# Design review: a minibinder against a Micromonospora PH domain protein

The target was the low molecular weight protein antigen 6 PH domain-containing protein from Micromonospora, possibly represented here by a single domain.

Target sequence: MHSVVSRVFVDDIGINLVYVAGTALYRWPEIANVSVQAWLLPPENQRFVELDISHVSGEFVTASELFEGFFETVAAVAAQAGARLPDLSTLDPSDGAVQIYP

Starting binder, 91 residues: DKVDVEKTKKLAREYKEILEELEEILKSLPPSEEVEELIQLAKKTYDIADVVLEMLDSGKYDDKEIRRMVQVIIVYTGKIINRIEEIIENL

Predicted complex (target, then binder):
């Protein structure tokens, strides 16, 4: 595998992240919170959405919409919790972090 | 999850150098719409790295803001590198 593209995906065990530098797995029982949030990237203030994963240990990780599988992952995480998926296309930075799991 | 300022500045400066080199490589390739788009992405990513350095120098930043921007720099740079390699393999 020589792809340097970052990926995020869900399976029965939890949320998987693949970076250039390695991989991480956040198991469902160990996830304290998953939220989505919009933010603006300077200097052009391009709008981005991100997925924030908080671990029960207090650590957290972020995956931006640039990750392959991002939108499918957001939907799958919300479905795991039985939560409604917010309309990501209309999220605004003033909405803050919107919890989708648990 | 506090940002290591000196390490992050070094990383941002290193990415700026990489992006300058990638732009030069792109300019040496046969012209195409894709090559021009990659040149613009390299310029954009370079500018983002500059903003990271400015924010760190000023001390006016949230640690999360810096992490988001660094992540964008890394992902965009990786995409440019991947596409250059594929273009060269198909020459």
């Amino acid at each position: 595998m020589h792809s340097v593209v970052s990926r995020v995906f869900v399976d029965d065990i939890g949320i998987n992240l693949v970076y250039v530098a390695g991989t991480a797995l956040y198991r469902w029982p160990e996830i304290a919170n998953v939220s989505v949030q919009a933010w603006l990237l300077p200097p052009e203030n391009q709008r981005f959405v991100e997925l924030d994963i908080s671990h029960v240990s207090g650590e957290f990780v972020t995956a931006s919409e640039l990750f392959e599988g991002f939108f499918e992952t957001v939907a799958a995480v919300a479905a795991q919790a039985g939560a409604r998926l917010p309309d990501l296309s209309t999220l605004d930075p003033s909405d803050g972090a919107v919890q989708i799991y648990p | 999850d506090k940002v290591d300022v000196e390490k992050t500045k070094k990383l941002a400066r290193e990415y700026k150098e990489i992006l300058e080199e990638l732009e030069e490589i792109l300019k040496s390739l046969p012209p195409s719409e894709e090559v021009e788009e990659l040149i613009q992405l390299a310029k954009k990513t370079y500018d983002i790295a500059d903003v990271v350095l400015e924010m760190l120098d000023s001390g006016k930043y949230d640690d999360k803001e810096i992490r988001r921007m660094v992540q964008v720099i890394i992902v965009y740079t990786g995409k440019i590198i991947n596409r250059i390699e594929e273009i060269i393999e198909n020459l």

The site lay mostly on the target's strands, with acidic Glu50 and Asp52 beside a hydrophobic surface formed by Trp39, Leu41 and the loop residues Pro42, Pro43, Leu66 and Phe67. The binder met it mainly with helix 3, supported by helix 2.

All structures, and every judgment of a mutation's effect on binding, were computed rather than measured. Each design was made from and compared with the best one so far, called the template.

## Helix 3 and the acidic patch

R67Y/R68M was expected to weaken binding. Binder Arg68 had lain against target Trp39, with a salt bridge to Glu50 and a hydrogen bond to Gln37. Methionine touched Trp39, Glu50, Thr62 and Ser64 but made neither polar bond. That was the likelier cause, since binder position 67 had no steady contact before or after.

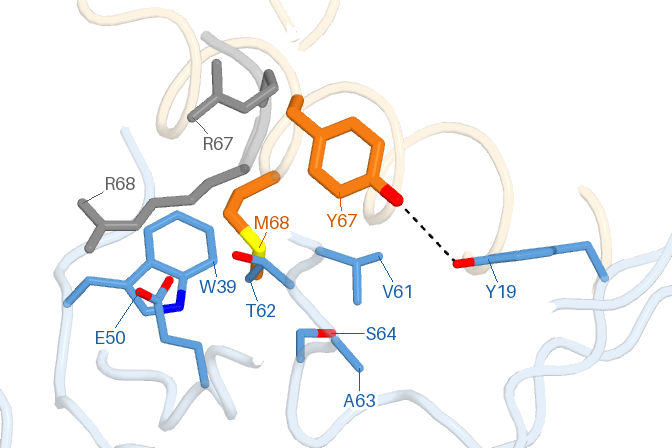
R67Y/R68M near target Trp39, Glu50 and Thr62, with old side chains in gray, new ones in orange and target residues in blue. In every panel, a dashed line is a polar contact in that particular model; the discussion ignores those that don't recur across predictions.

For R68H, the model expected binding to fall sharply. It could not place the binder reliably, so the new contacts were unknown. Histidine is shorter than arginine and mostly neutral, and probably could not replace the salt bridge to target Glu50.

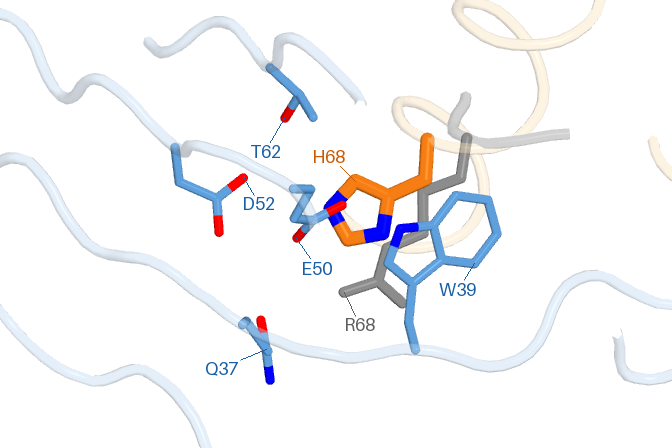
R68H beside target Gln37, Trp39 and Glu50.

The predicted outcome for R68E, against the template, was a large loss. No dependable complex emerged. A negative charge facing target Glu50 would plausibly turn attraction into repulsion.

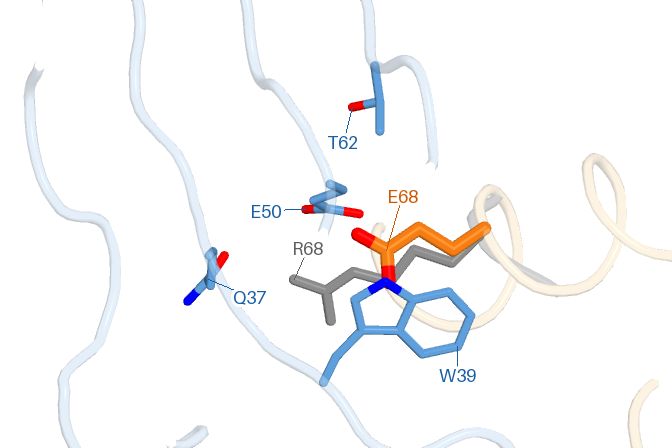
R68E laid onto the template's pose, near target Gln37, Trp39 and Glu50.

Variant K64F/R68K had lower predicted affinity than the template. Binder Lys64 had formed salt bridges with target Glu50 and Asp52 and a hydrogen bond with Gln37; phenylalanine traded these for contact with Phe60. Binder Lys68 kept the Trp39 contact and Glu50 bridge but also lost Gln37. The missing polar bonds apparently outweighed the added packing, which included binder Val75 against target Phe67.

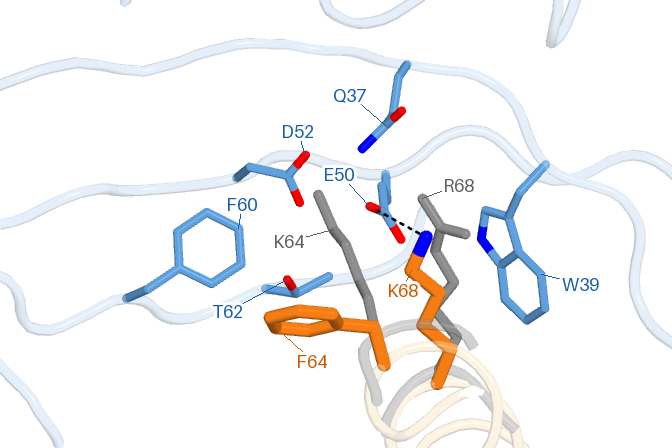
K64F/R68K among target Gln37, Glu50, Asp52 and Phe60.

## The hydrophobic surface and its borders

With I48Q/M69K, modelled binding weakened greatly. Binder Ile48, on helix 2, and Met69, on helix 3, had both covered target Leu41, with Met69 also reaching Pro42. The variant's placement was uncertain, but polar side chains would presumably be costly to bury there.

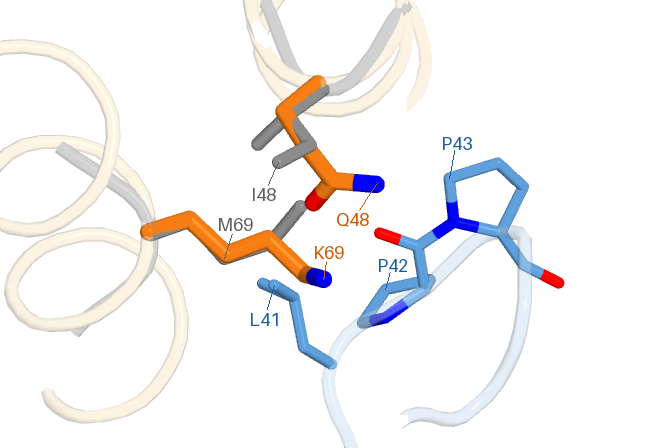
I48Q/M69K laid onto the template's pose, by target Leu41, Pro42 and Pro43.

K64Q/R67Y/V72E was expected to weaken binding severely. No trustworthy arrangement was found. The mutations removed the charge that binder Lys64 had offered the acidic patch and put a carboxylate where Val72 had nestled among target Trp39, Leu41 and Leu66. Either could have hurt, and the part played by Tyr67 could not be separated.

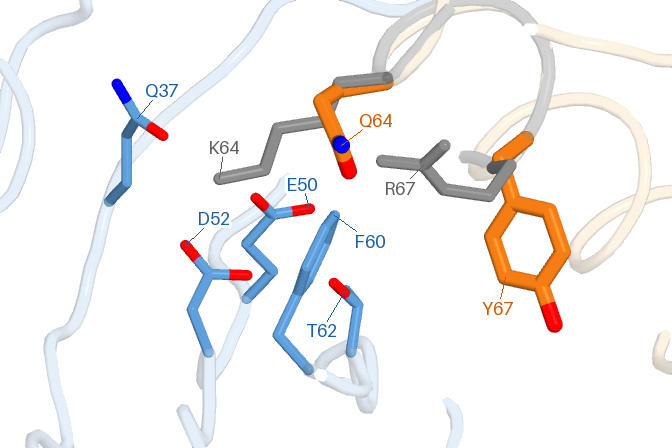
K64Q and R67Y laid onto the template's pose, near target Glu50, Asp52 and Phe60.

For V72M, the model expected a steep fall in binding. It left the binder's position unresolved. Methionine is hydrophobic but longer than valine, which suggested that shape mattered in the space between target Trp39, Leu41 and Leu66.

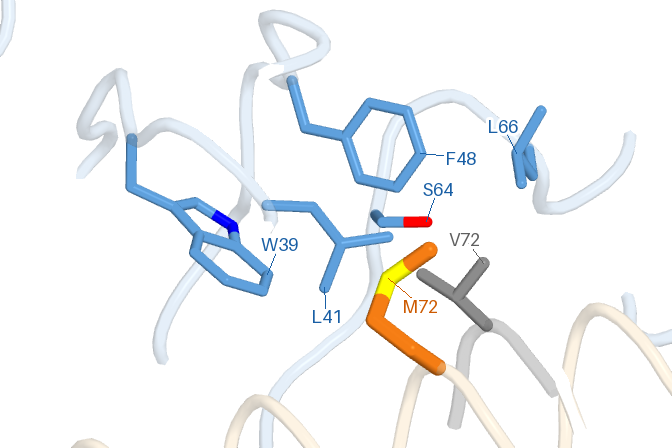
V72M among target Trp39, Leu41, Phe48 and Leu66.

The computed outcome for D1N/Q71R was a loss relative to the template. Binder Gln71, on helix 3, had hydrogen-bonded to the backbone of target Thr62 and Ser64; arginine kept only the contact with Phe67. Binder residue 1, in the N-terminal loop, merely grazed target Phe60 in both forms, so the lost backbone bonds seemed the better explanation.

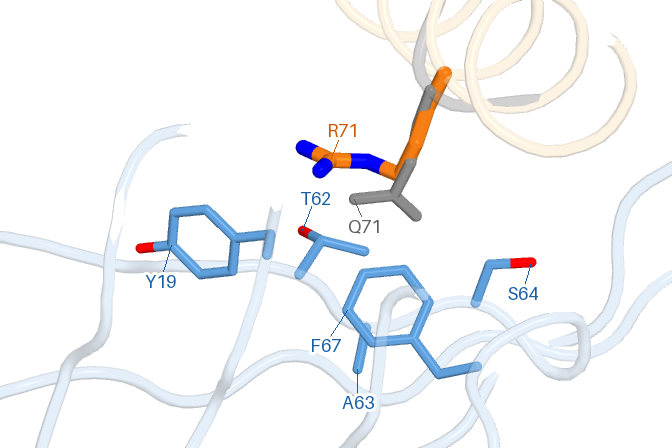
Q71R beside target Thr62, Ser64 and Phe67.

Variant V51M/R68L/V72E had far lower predicted affinity than the template. It gave no reliable bound structure. Binder Val51, on helix 2, had rested on target Pro42 and Pro43, but any effect of enlarging it was obscured by two likely penalties: removing the Arg68 salt bridge and burying a charge at position 72.

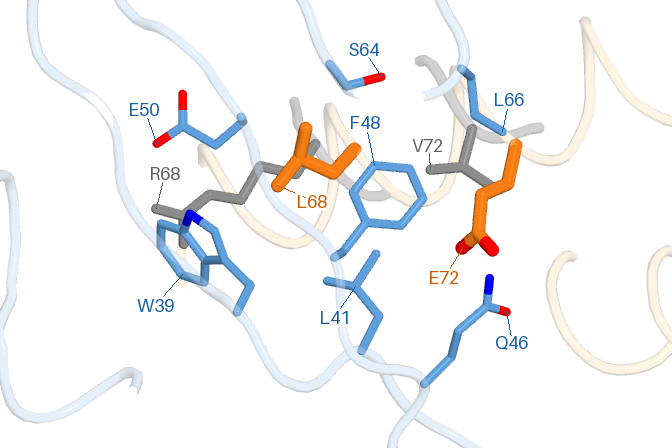
R68L and V72E near target Trp39, Leu41, Glu50 and Leu66.

## The Phe60 edge and the surface around Trp39

With D1N/R67Y, predicted binding improved, and this design became the template. Binder Asp1 had only brushed target Phe60, whereas Asn1 lay against it and hydrogen-bonded to its backbone. Binder Tyr67 also met Phe60, where arginine had lacked a steady partner. Meanwhile, binder Arg68 lost its bond to target Gln37, and Val72 its contact with Leu41. Both mutations had appeared in poorer designs, probably alongside harmful partners, but neither was tested alone, so the credit belonged to the pair.

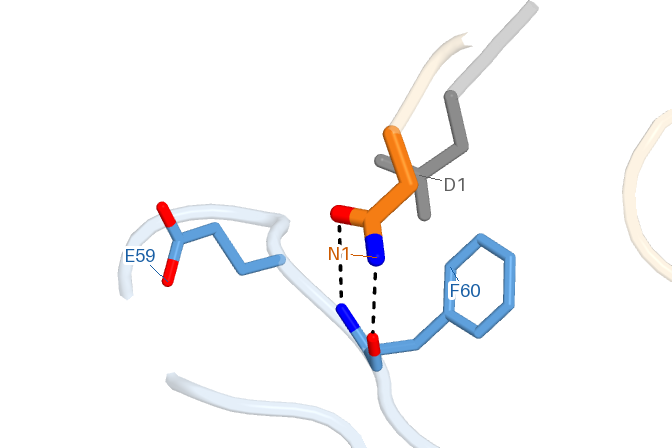
D1N beside target Glu59 and Phe60.

V72Y was expected to weaken binding greatly. Binder Val72 had contacted target Trp39 and Leu66 in the new template, and the variant could not be positioned with confidence. As with methionine, the side chain was probably too large.

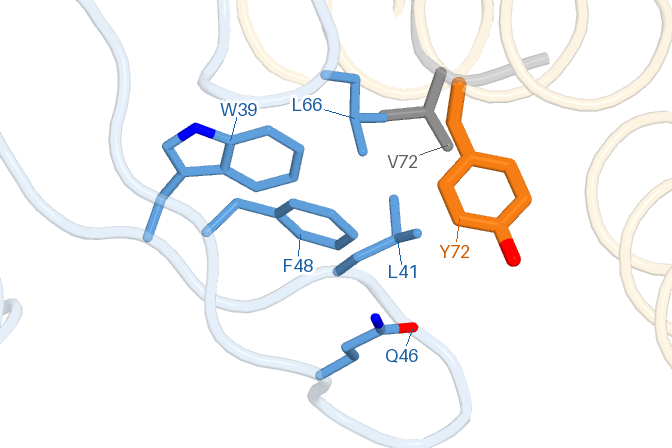
V72Y among target Trp39, Leu41, Phe48 and Leu66.

For K44A/M69W/Y76M, the model expected binding to drop sharply. Binder Lys44 had hydrogen-bonded to target Gln46, Met69 had covered Leu41 and Pro42, and Tyr76 had leaned on Leu66. With all of these altered and no credible complex to inspect, the loss could not be assigned to one mutation.

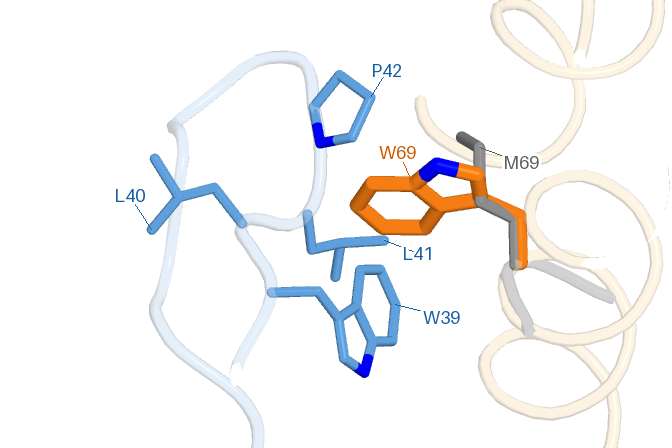
M69W laid onto the template's pose, by target Trp39, Leu41 and Pro42.

The predicted outcome for R68V/V72I/I74W was a large loss against the template. The binding geometry was uncertain. Valine could not preserve binder Arg68's salt bridge to target Glu50, while added bulk at binder positions 72 and 74 may have crowded target Trp39 and Val20, respectively.

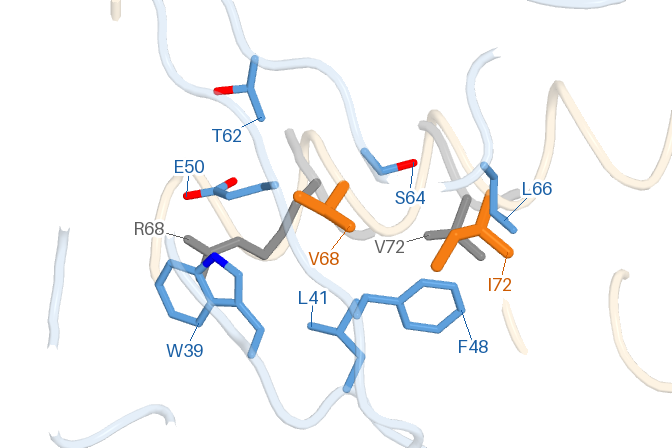
R68V and V72I near target Trp39, Glu50 and Leu66.

Variant E65Q had higher predicted affinity than the template and replaced it. Binder Glu65, on helix 3, had made no lasting contact; glutamine settled against target Trp39 and hydrogen-bonded to the Leu40 backbone. An amide can donate a hydrogen bond where a carboxylate cannot, which may explain the gain. Binder Lys64 also picked up a hydrogen bond to target Gln37, while binder Gln71 and Ile81 added packing against Thr62 and Met1, respectively.

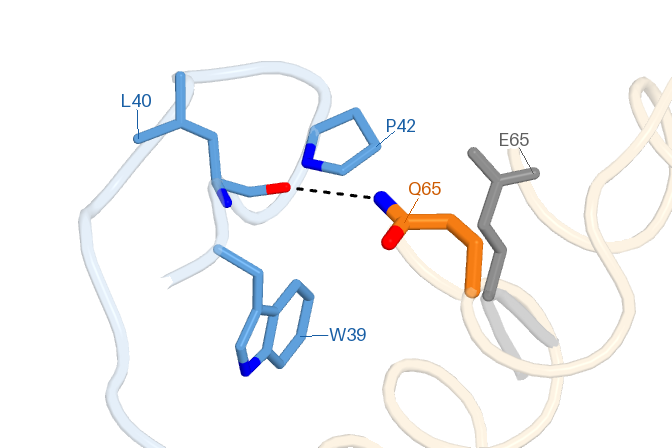
E65Q beside target Trp39, Leu40 and Pro42.

## Along helix 3 to the Leu66 loop

With N1D/R68I/Y76R, modelled binding weakened greatly. Binder Asp1 lacked the backbone bond to target Phe60. Binder Ile68 touched Trp39, Leu41, Phe48 and Glu50 but offered no salt bridge, and Arg76 left Leu66 for a glancing contact with Gln46. Other contacts shifted both ways: binder Val72 gained target Phe48, for example, while helix 2 lost Gln46 and Leu41. The new packing apparently could not make up for the losses.

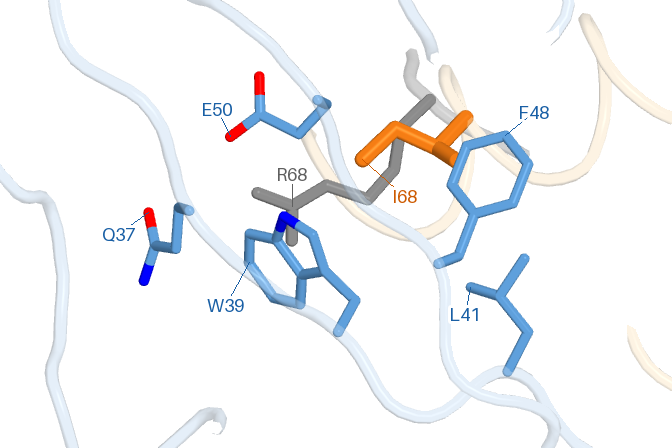
R68I among target Trp39, Leu41, Phe48 and Glu50.

I48V/V75I/K79Q was expected to improve binding, and was carried forward. Binder Val48 still touched target Leu41, and position 79 had no steady partner in either form. Binder Ile75 kept valine's contacts with target Leu66 and Phe67 and extended to Ser6. Binder Asp47 also gained target Pro43, and Val72 gained Phe48. Fuller packing was a plausible cause, though no mutation was isolated.

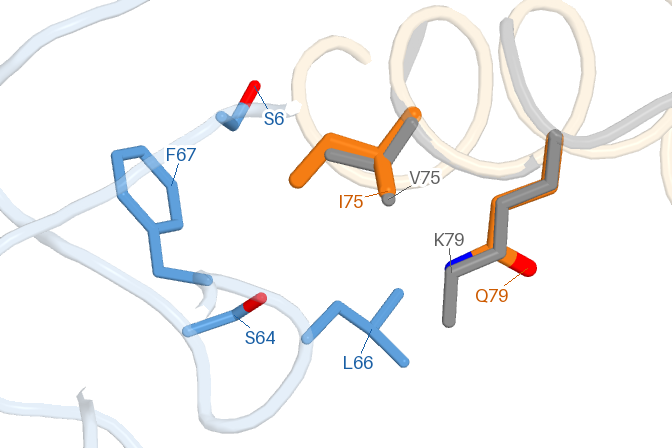
V75I and K79Q with target Ser6, Leu66 and Phe67.

## The whole interface

The best design carried D1N/I48V/E65Q/R67Y/V75I/K79Q. It was predicted to bind far better than the start, with a confidently modelled interface.

Final sequence: NKVDVEKTKKLAREYKEILEELEEILKSLPPSEEVEELIQLAKKTYDVADVVLEMLDSGKYDDKQIYRMVQVIIIYTGQIINRIEEIIENL

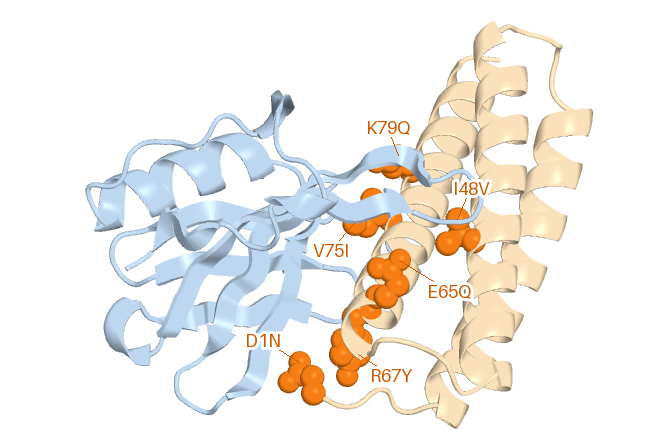
The final complex, with the target in pale blue, the binder in pale orange and side chains that differ from the start as orange spheres.

The predictions favored long, positive side chains facing the target's acidic patch: binder Lys64 at Glu50 and Asp52, and Arg68 at Glu50 and Trp39. Beside them, they favored a compact hydrophobic Val72 among target Trp39, Leu41, Phe48 and Leu66. Nonpolar binder residues Val48, Val51 and Met69 covered the stretch from Leu41 to Pro43, while binder Ile75 and Tyr76 covered the Leu66 loop.

Around that center, the preferred design used neutral amides at binder positions 1, 65 and 71 to bond with the target backbone, along with Tyr67 near target Phe60 and Lys44 at Gln46. The predictions argued against replacing Arg68, enlarging or charging position 72, placing polar groups over Leu41, and trading salt bridges for extra packing. Among these warnings, only those on replacing Arg68 and enlarging Val72 had support from single mutations.